# Fitting a nanobody to the strands of a CheW-like domain

A patch of exposed beta strands poses a mixed chemical problem. It presents backbone groups that can take hydrogen bonds, greasy side chains that can be covered, and charges of both signs that water already solvates well. A binder has to accommodate all three with the same few loops.

Our target is a bacterial CheW-like domain-containing protein: MQEETKVTVIRISKRLFAVEIKFIREVLPLPKVTRLPNVEPQFYGVFNLRGRIIPLVDIAPVLGLGKQKVEDDFFVVICEVNGKISGLLTEKVLDMRILESELLRIPENDIEENMLPFISSVYKKGKSEPIFVLDMTAVFESSELNKYRFE

The starting binder is a 125-residue nanobody: QVQLVETGGGLVQAGGSLRLSCAASGRLFSMSNIAWFRQAPGTEREFVALITWEGGIEYADSVKGRFVISRDNDKNMAYLQMNSLKSEDTAIYYCGANMNFDYDGLDQEDEYYYWGQGTQVTVSS

Here is the predicted structure of the unmutated complex.
């Protein structure tokens, strides 16, 4: 059994985030969505994935970023954490990679304060754009995503 | 986004061979499971073979031992080598792609989000 940090890199609000593959069930193009009226900005809607109803969420507001402007070319990253399943809206899925542990750093005061509770580490290789590794448990357990107790 | 184009179809005598190619565009090919399906007139698409992004392979019983699926991630290509062709292999062959990481149900048509236009394979007796 291998315990490498294998991730999918996604773009949210012009920043790069990493989601560990162990939390990902499926990545698909944005499907037809049943929008939810009169809900907070992190709740986008639901869709039917082969008989299962999957809630779609925009985690940008959870991270303290403005809500994403969702376009037809967006992707959904279906994630499952501790029995809770949700699709994360992202503008772009870049690639899958293994993050070298020696290039992972503990988040410091130089990232947005509202993001800090949801970032487990920051990956930086040379002059490249930093990649913020999401703490998926913190995201899925956030008060923002649990406000309506839909799971 | 993934765009897929099949090539390599044609007319071949029974017992012959063809090699189909599935060319993909975009960075997501290396994250994608690739499958070949085929459709004869008046039928539904039938699973033929798949190769997962990690290299796992599965074949339909009707083609085991005759067909070989492979991929080349550097070239964004998947291939279906078809040997010992029979008249019942006559069909339009489609490649499909998804990024399903659970691997359940990959032999089902509705698991695939991206499809090529298809390439005709005709096996004459």
């Amino acid at each position: 059994m291998q315990e490498e940090t294998k991730v999918t890199v996604i773009r949210i609000s012009k920043r790069l985030f990493a989601v560990e593959i162990k939390f990902i069930r499926e990545v698909l193009p944005l499907p037809k969505v049943t929008r939810l009226p009169n809900v907070e900005p992190q709740f986008y809607g639901v869709f039917n994935l082969r008989g299962r109803i999957i809630p779609l969420v925009d985690i940008a507001p959870v991270l303290g970023l403005g809500k994403q402007k969702v376009e037809d070319d967006f992707f959904v990253v279906i994630c499952e954490v501790n029995g809770k399943i949700s699709g994360l809206l992202t503008e772009k899925v870049l690639d899958m990679r293994i993050l070298e542990s020696e290039l992972l750093r503990i988040p410091e005061n130089d990232i947005e304060e509202n993001m800090l509770p949801f970032i487990s580490s920051v990956y930086k290789k040379g002059k490249s754009e930093p990649i913020f590794v999401l703490d998926m448990t913190a995201v899925f357990e956030s008060s923002e995503l649990n406000k309506y107790r839909f799971e | 986004q993934v765009q897929l184009v099949e090539t390599g179809g044609g007319l071949v005598q029974a017992g012959g061979s063809l090699r189909l190619s599935c060319a993909a565009s975009g960075r997501l090919f290396s994250m994608s499971n690739i499958a070949w399906f085929r459709q004869a007139p008046g039928t539904e698409r039938e699973f033929v073979a798949l190769i997962t992004w990690e290299g796992g392979i599965e074949y339909a019983d009707s083609v085991k031992g005759r067909f070989v699926i492979s991929r080349d991630n550097d070239k964004n290509m998947a291939y279906l080598q078809m040997n010992s062709l029979k008249s019942e292999d006559t069909a339009i062959y489609y490649c499909g792609a998804n990024m399903n990481f659970d691997y359940d149900g990959l032999d089902q048509e509705d698991e695939y989000y991206y499809w090529g236009q298809g390439t005709q394979v005709t096996v004459s007796s």

Residues are numbered sequentially along each chain, with no antibody numbering scheme. Every structure here is computed, and so is every judgment of binding drawn from it; nothing is measured. Each round makes substitutions in the current lead, the best binder so far, which at first is the starting sequence.

1. What's the verdict on Arg27 to Leu together with Phe101 to Ile? Unfavourable, with far weaker predicted binding. In the lead, Arg27 of CDR1 forms a salt bridge with target Asp95 and a hydrogen bond to the backbone of target Leu94. Phe101 of CDR3 rests against target Ile21, Ile24 and Met96, while its backbone bonds to that of target Arg25. The variant cannot be placed reliably on the target, and either the lost charge or the lost ring could be responsible.

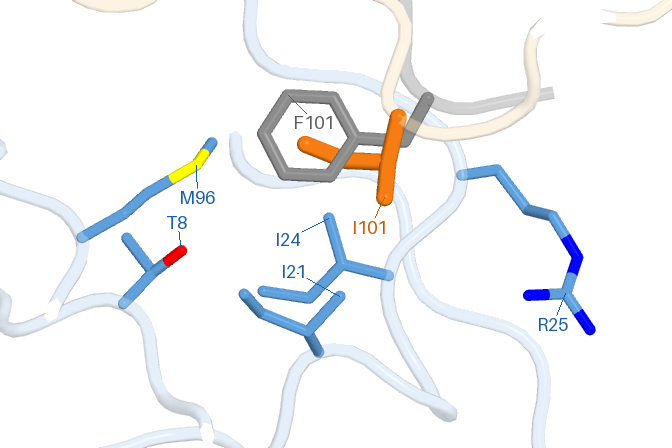
Binder Phe101 to Ile near target Ile21, Ile24 and Met96, with the old side chain gray, the new one orange and target residues blue. The close-ups each come from a single predicted structure, whose polar contacts are dashed; the text goes by what most predictions agree on, which may be fewer bonds.

2. Is Met31 to Ser with Phe101 to Glu an upgrade over the current lead? No, it's predicted to be a large downgrade. Met31 in CDR1 normally lies across target Val93, Asp95 and Met96. Both substitutions put polar groups where greasy ones sat, and glutamate would be costly to bury among hydrophobic residues. That may be why no convincing complex emerges, though the two effects can't be separated.

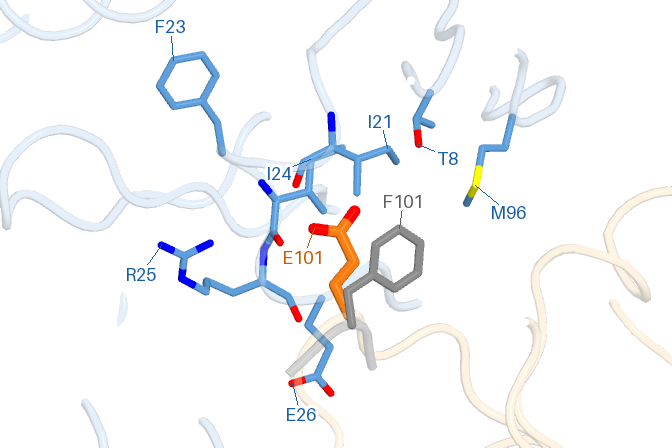
Binder Phe101 to Glu, overlaid on the earlier design's pose, near target Ile21, Ile24 and Met96.

3. Should we worry that Tyr113 to Phe might wreck binding? No, it seems to leave predicted binding alone. This CDR3 tyrosine touches target Glu26, Leu28 and Pro29 and hydrogen-bonds to Glu26. Phenylalanine gives up Glu26 but keeps the other two, suggesting that the hydroxyl adds little here. With nothing gained, the lead stands.

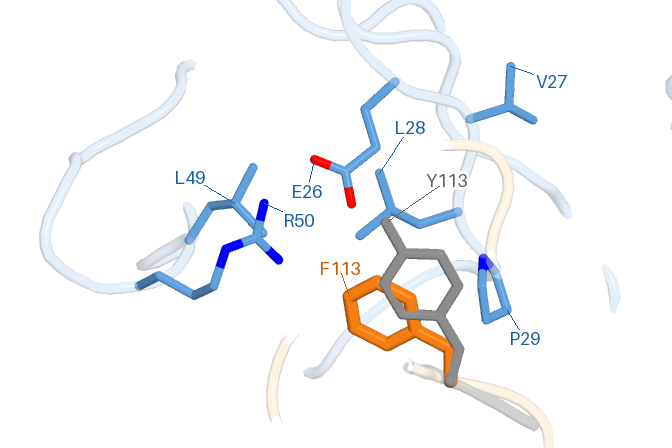
Binder Tyr113 to Phe beside target Glu26, Leu28 and Pro29.

4. True or false: Asp102 to Trp weakens the binder. False; its computed binding hardly shifts. Asp102 in CDR3 makes a salt bridge with target Arg25. Tryptophan loses that pairing but still leans on Arg25, reaches target Glu80 and hydrogen-bonds to the backbone of target Ile24. Either the new contacts compensate or the salt bridge is worth little. Aspartate stays for now.

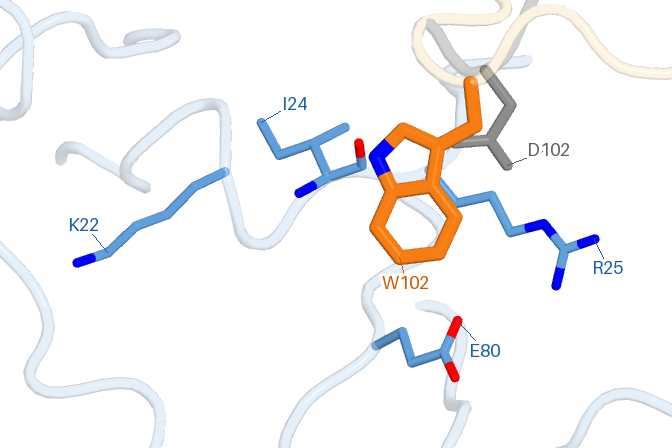
Binder Asp102 to Trp with target Ile24, Arg25 and Glu80.

5. How does Met99 to Leu with Tyr114 to Met fare? Badly, with much weaker binding expected. Both sit in CDR3, where Met99 touches target Val27 and pairs with its backbone, and Tyr114 covers target Pro29. The modelled variant finds no dependable position. Leucine's branch might disturb the backbone pairing, or methionine might be a poor stand-in for a flat ring against proline.

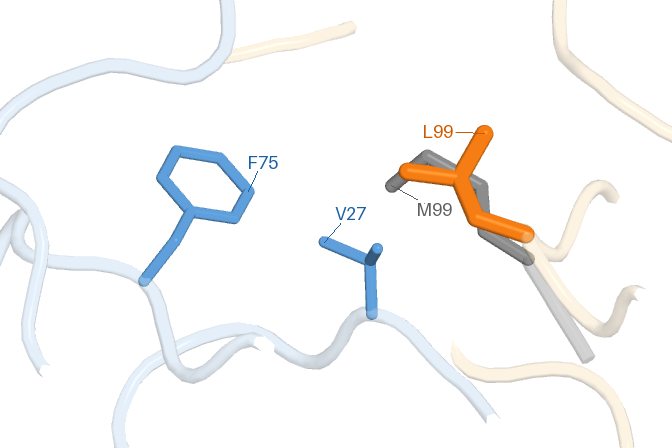
Binder Met99 to Leu near target Val27 and Phe75.

6. Does Phe101 to Ile, on its own, improve on the current lead? No, the prediction is a steep downgrade. The ring's contacts with target Ile21, Ile24 and Met96 give way to an uncertain docking. This substitution is thus enough to account for round 1, which tells us little about binder Arg27. Isoleucine is hydrophobic too, so the site probably needs phenylalanine's particular shape and reach.

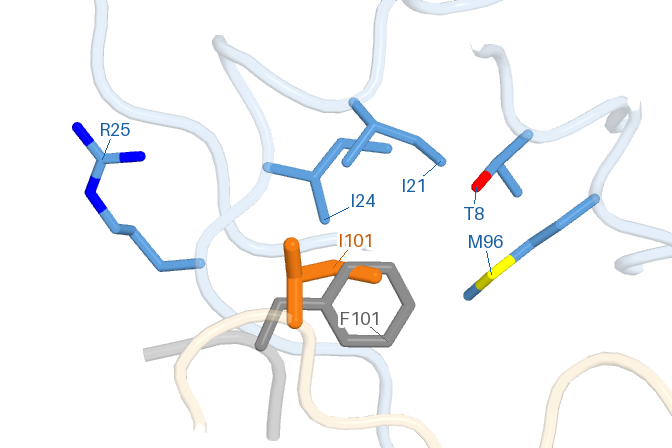
Binder Phe101 to Ile among target Thr8, Ile21, Ile24, Arg25 and Met96.

7. Is there reason to fear Leu28 to Gly with Asp102 to Tyr? Yes, binding is predicted to worsen. The binder's Leu28, in CDR1, nestles against target Phe75 and Val93, and glycine removes that side chain while loosening the loop. Tyrosine removes the salt bridge to target Arg25. The resulting placement is unreliable. Since position 102 tolerates tryptophan, the glycine is the likelier culprit, but it isn't tested alone.

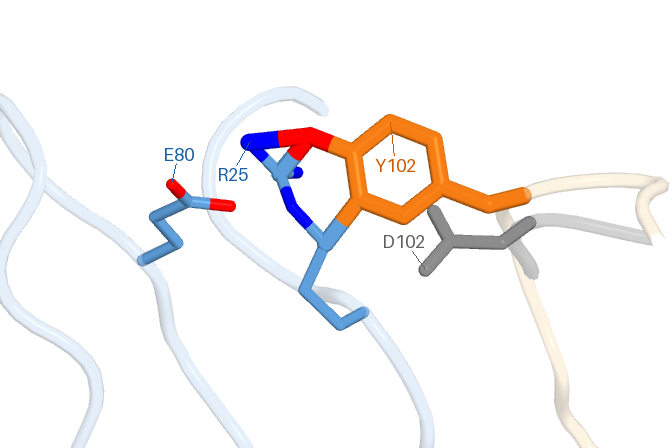
Binder Asp102 to Tyr beside target Arg25 and Glu80.

8. True or false: Asn100 to Phe with Tyr113 to Val makes a weaker binder. True, and by a wide margin in the model. Both original CDR3 residues touch target Glu26, and Tyr113 also covers target Leu28 and Pro29. No trustworthy arrangement is found for the variant. A bulky ring at 100 may crowd the neighbouring backbone pairing, and valine may be too short to do the work of a ring at 113.

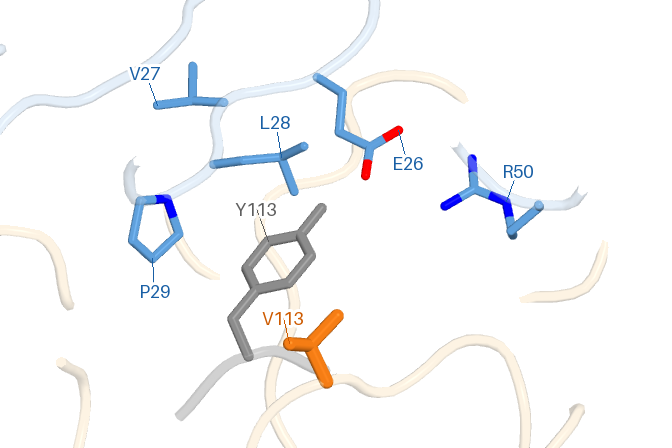
Binder Tyr113 to Val near target Glu26, Leu28 and Pro29.

9. What should we make of Asp102 to Gln with Tyr114 to Trp? It's favourable: predicted binding improves. Glutamine stays against target Arg25 without the salt bridge. Tryptophan keeps the contact with target Pro29 and extends to target Phe75. Covering more hydrophobic surface is a plausible source of the gain, although the credit belongs to the pair. Both substitutions enter the current lead.

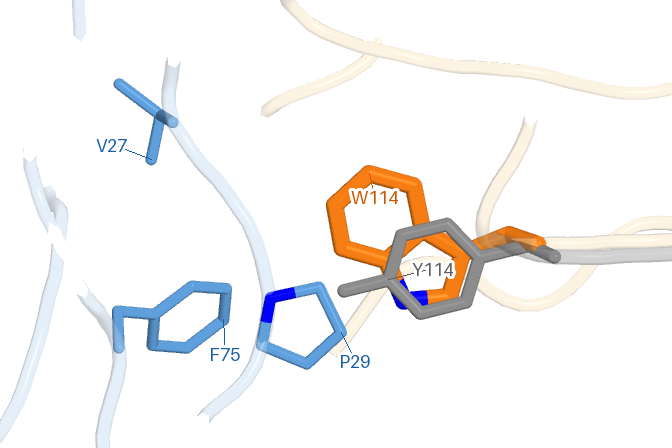
Binder Tyr114 to Trp with target Val27, Pro29 and Phe75.

10. Is Phe101 to Ser a step up from the current lead? No, it's computed to be a long step down. In this lead the ring sits against target Ile21 and Ile24, with its backbone still bonded to target Arg25. Serine could in principle make the same backbone bond, yet the complex becomes ill-defined. The ring's fit presumably helps hold this stretch of CDR3 in place.

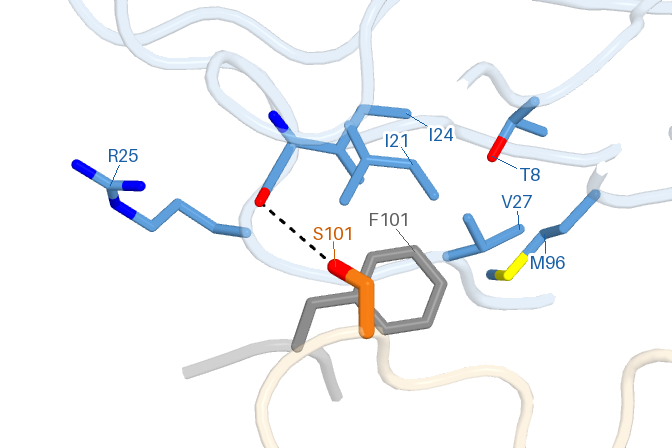
Binder Phe101 to Ser near target Ile21, Ile24 and Arg25.

11. Might Asp110 to Trp damage binding? Yes, the model expects it to weaken. Asp110 in CDR3 lies against Arg50, on a target loop, and tryptophan does the same without finding another partner. The contacts don't explain the decline, though the added bulk may suit the binder's loop poorly. Aspartate is retained.

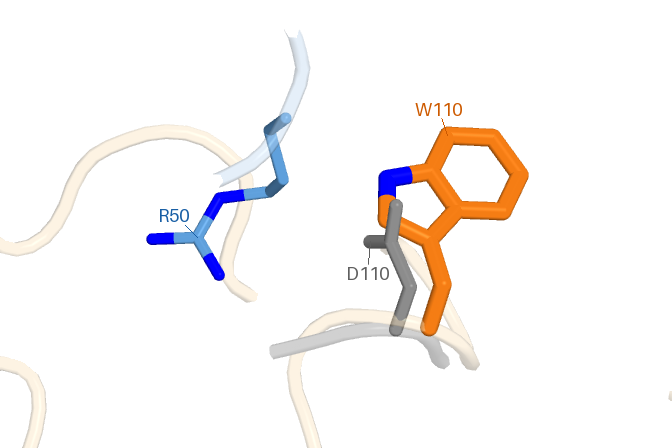
Binder Asp110 to Trp next to target Arg50.

12. True or false: Glu111 to Tyr weakens the binder. False, it is predicted to bind more strongly. This CDR3 glutamate forms a salt bridge with target Arg50 but also sits near the like charge of target Glu26. Tyrosine keeps touching Arg50 and removes that repulsion, which may outweigh the lost bridge. Elsewhere, binder Tyr113 eases away from Glu26, and binder Arg27 loses its bridge to target Asp95, settling against target Leu94 and near Lys92. Tyr111 joins the lead.

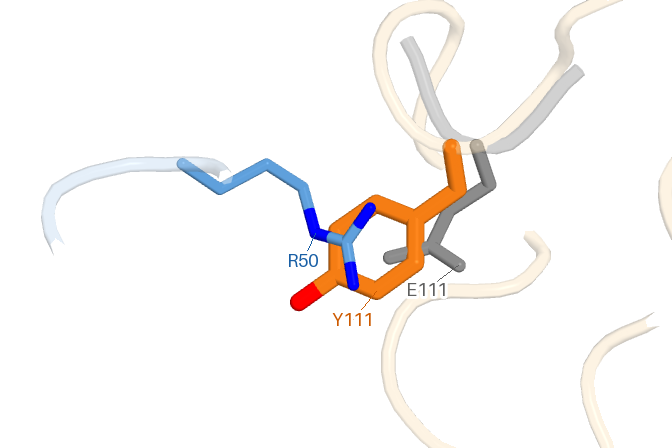
Binder Glu111 to Tyr next to target Arg50.

13. Where does Trp53 to Tyr with Asp110 to Gly leave us? On neutral ground, with modelled binding about the same. At 53, in CDR2, tyrosine touches target Met96 just as tryptophan does. Glycine all but abandons target Arg50, while binder Tyr111 picks up a hydrogen bond to it. Neither original side chain looks essential, unless the effects cancel. Neither substitution is kept.

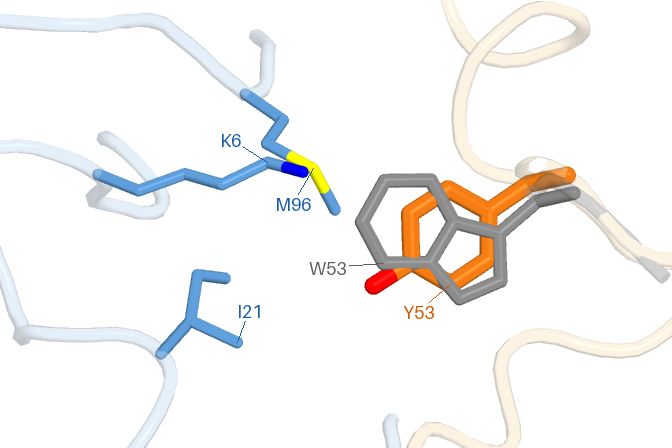
Binder Trp53 to Tyr with target Lys6, Ile21 and Met96.

14. Does Trp53 to Met with Tyr113 to Phe beat the current lead? Yes, it's a predicted upgrade. Met53 only grazes target Met96. Phe113 sheds the tyrosine's hydrogen bonds to target Glu26 and Arg50, keeps target Leu28 and Pro29, and adds target Leu49. Binder Trp114 now reaches target Leu28 too, while binder Asn100 leaves Glu26. The fuller hydrophobic cluster may help, but Phe113 alone is neutral in round 3, so Met53 or the intervening changes could matter. Both are carried forward.

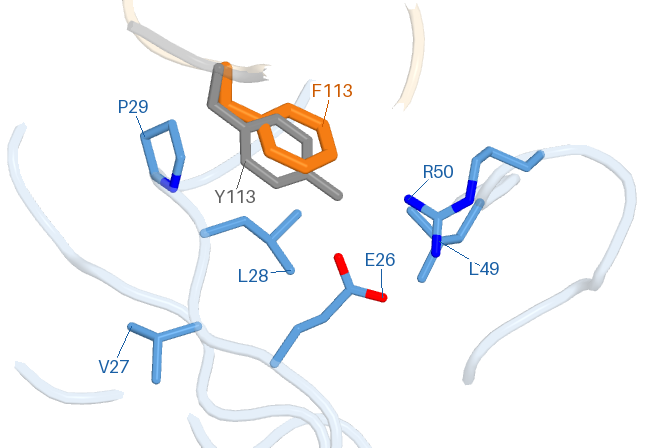
Binder Tyr113 to Phe among target Glu26, Leu28, Pro29, Leu49 and Arg50.

15. Should Met31 to Leu with Tyr111 to Asn make us nervous? Yes, binding is predicted to fall sharply. Leu31 keeps target Asp95 and Met96 but loses Val93. Asn111 still touches target Arg50 and gains a hydrogen bond to it. Binder Asn100 returns to target Glu26, but Phe101 slips off target Met96 and Asp110 off Arg50. The new bond apparently can't offset the looser fit, whichever substitution causes it.

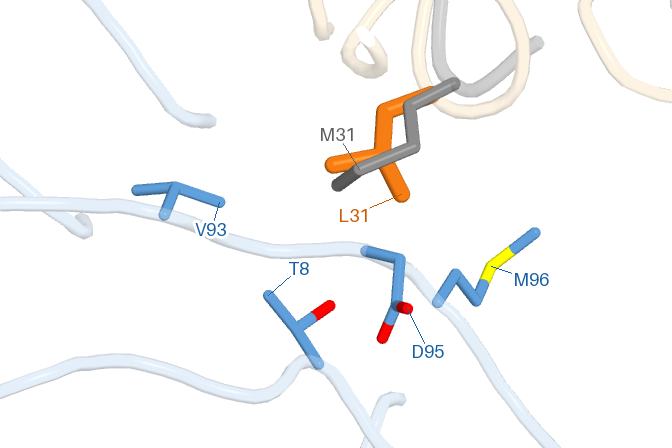
Binder Met31 to Leu with target Val93, Asp95 and Met96.

16. True or false: Phe101 to Trp with Tyr111 to Pro gives a weaker binder. True, far weaker by prediction. Phe101's contacts with target Ile21, Ile24 and Met96, and Tyr111's with target Arg50, are replaced by a docking too uncertain to read. Tryptophan may be too large for its site, and proline may distort CDR3. Either could suffice, and the lead stays.

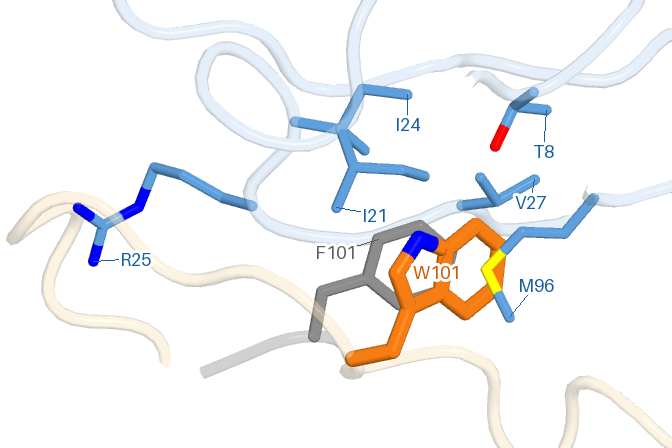
Binder Phe101 to Trp, overlaid on the earlier design's pose, near target Ile21, Ile24 and Met96.

The best design overall comes from round 14 and carries Met53, Gln102, Tyr111, Phe113 and Trp114. Its interface is modelled with confidence, and it is predicted to bind far better than the start.

Its sequence is: QVQLVETGGGLVQAGGSLRLSCAASGRLFSMSNIAWFRQAPGTEREFVALITMEGGIEYADSVKGRFVISRDNDKNMAYLQMNSLKSEDTAIYYCGANMNFQYDGLDQEDYYFWWGQGTQVTVSS

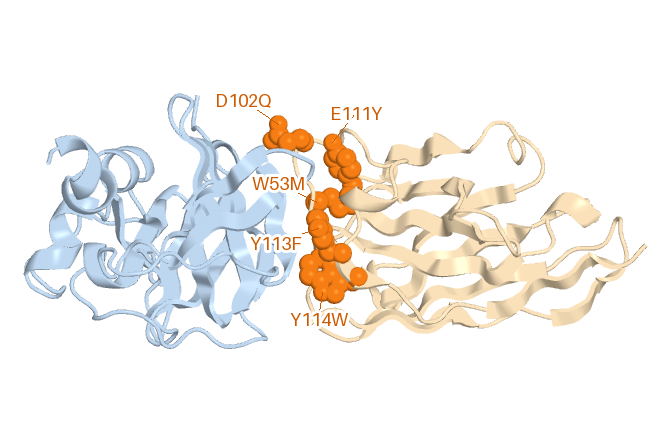
The final complex, with the target pale blue, the binder pale orange and side chains that differ from the start as orange spheres.

What does this target want? The predictions favor a CDR3 whose backbone pairs with target Arg25 and Val27 through binder positions 101 and 99, with phenylalanine at 101 against target Ile21, Ile24 and Met96. They favor aromatic rings at binder positions 113 and 114, together covering target Leu28, Pro29, Leu49 and Phe75, and tyrosine over glutamate at 111, beside target Arg50. Binder Met99, Leu28 and Met31 supply further hydrophobic contact and seem worth keeping, though each is only changed alongside another residue.

Binder positions 53 and 102 look more forgiving. Several salt bridges prove dispensable in the models, while the one from binder Glu54 to target Lys6 persists untested. The predictions argue against replacing Phe101, putting tryptophan at 110, leaving a negative charge near target Glu26, or giving up close hydrophobic fit for an extra hydrogen bond.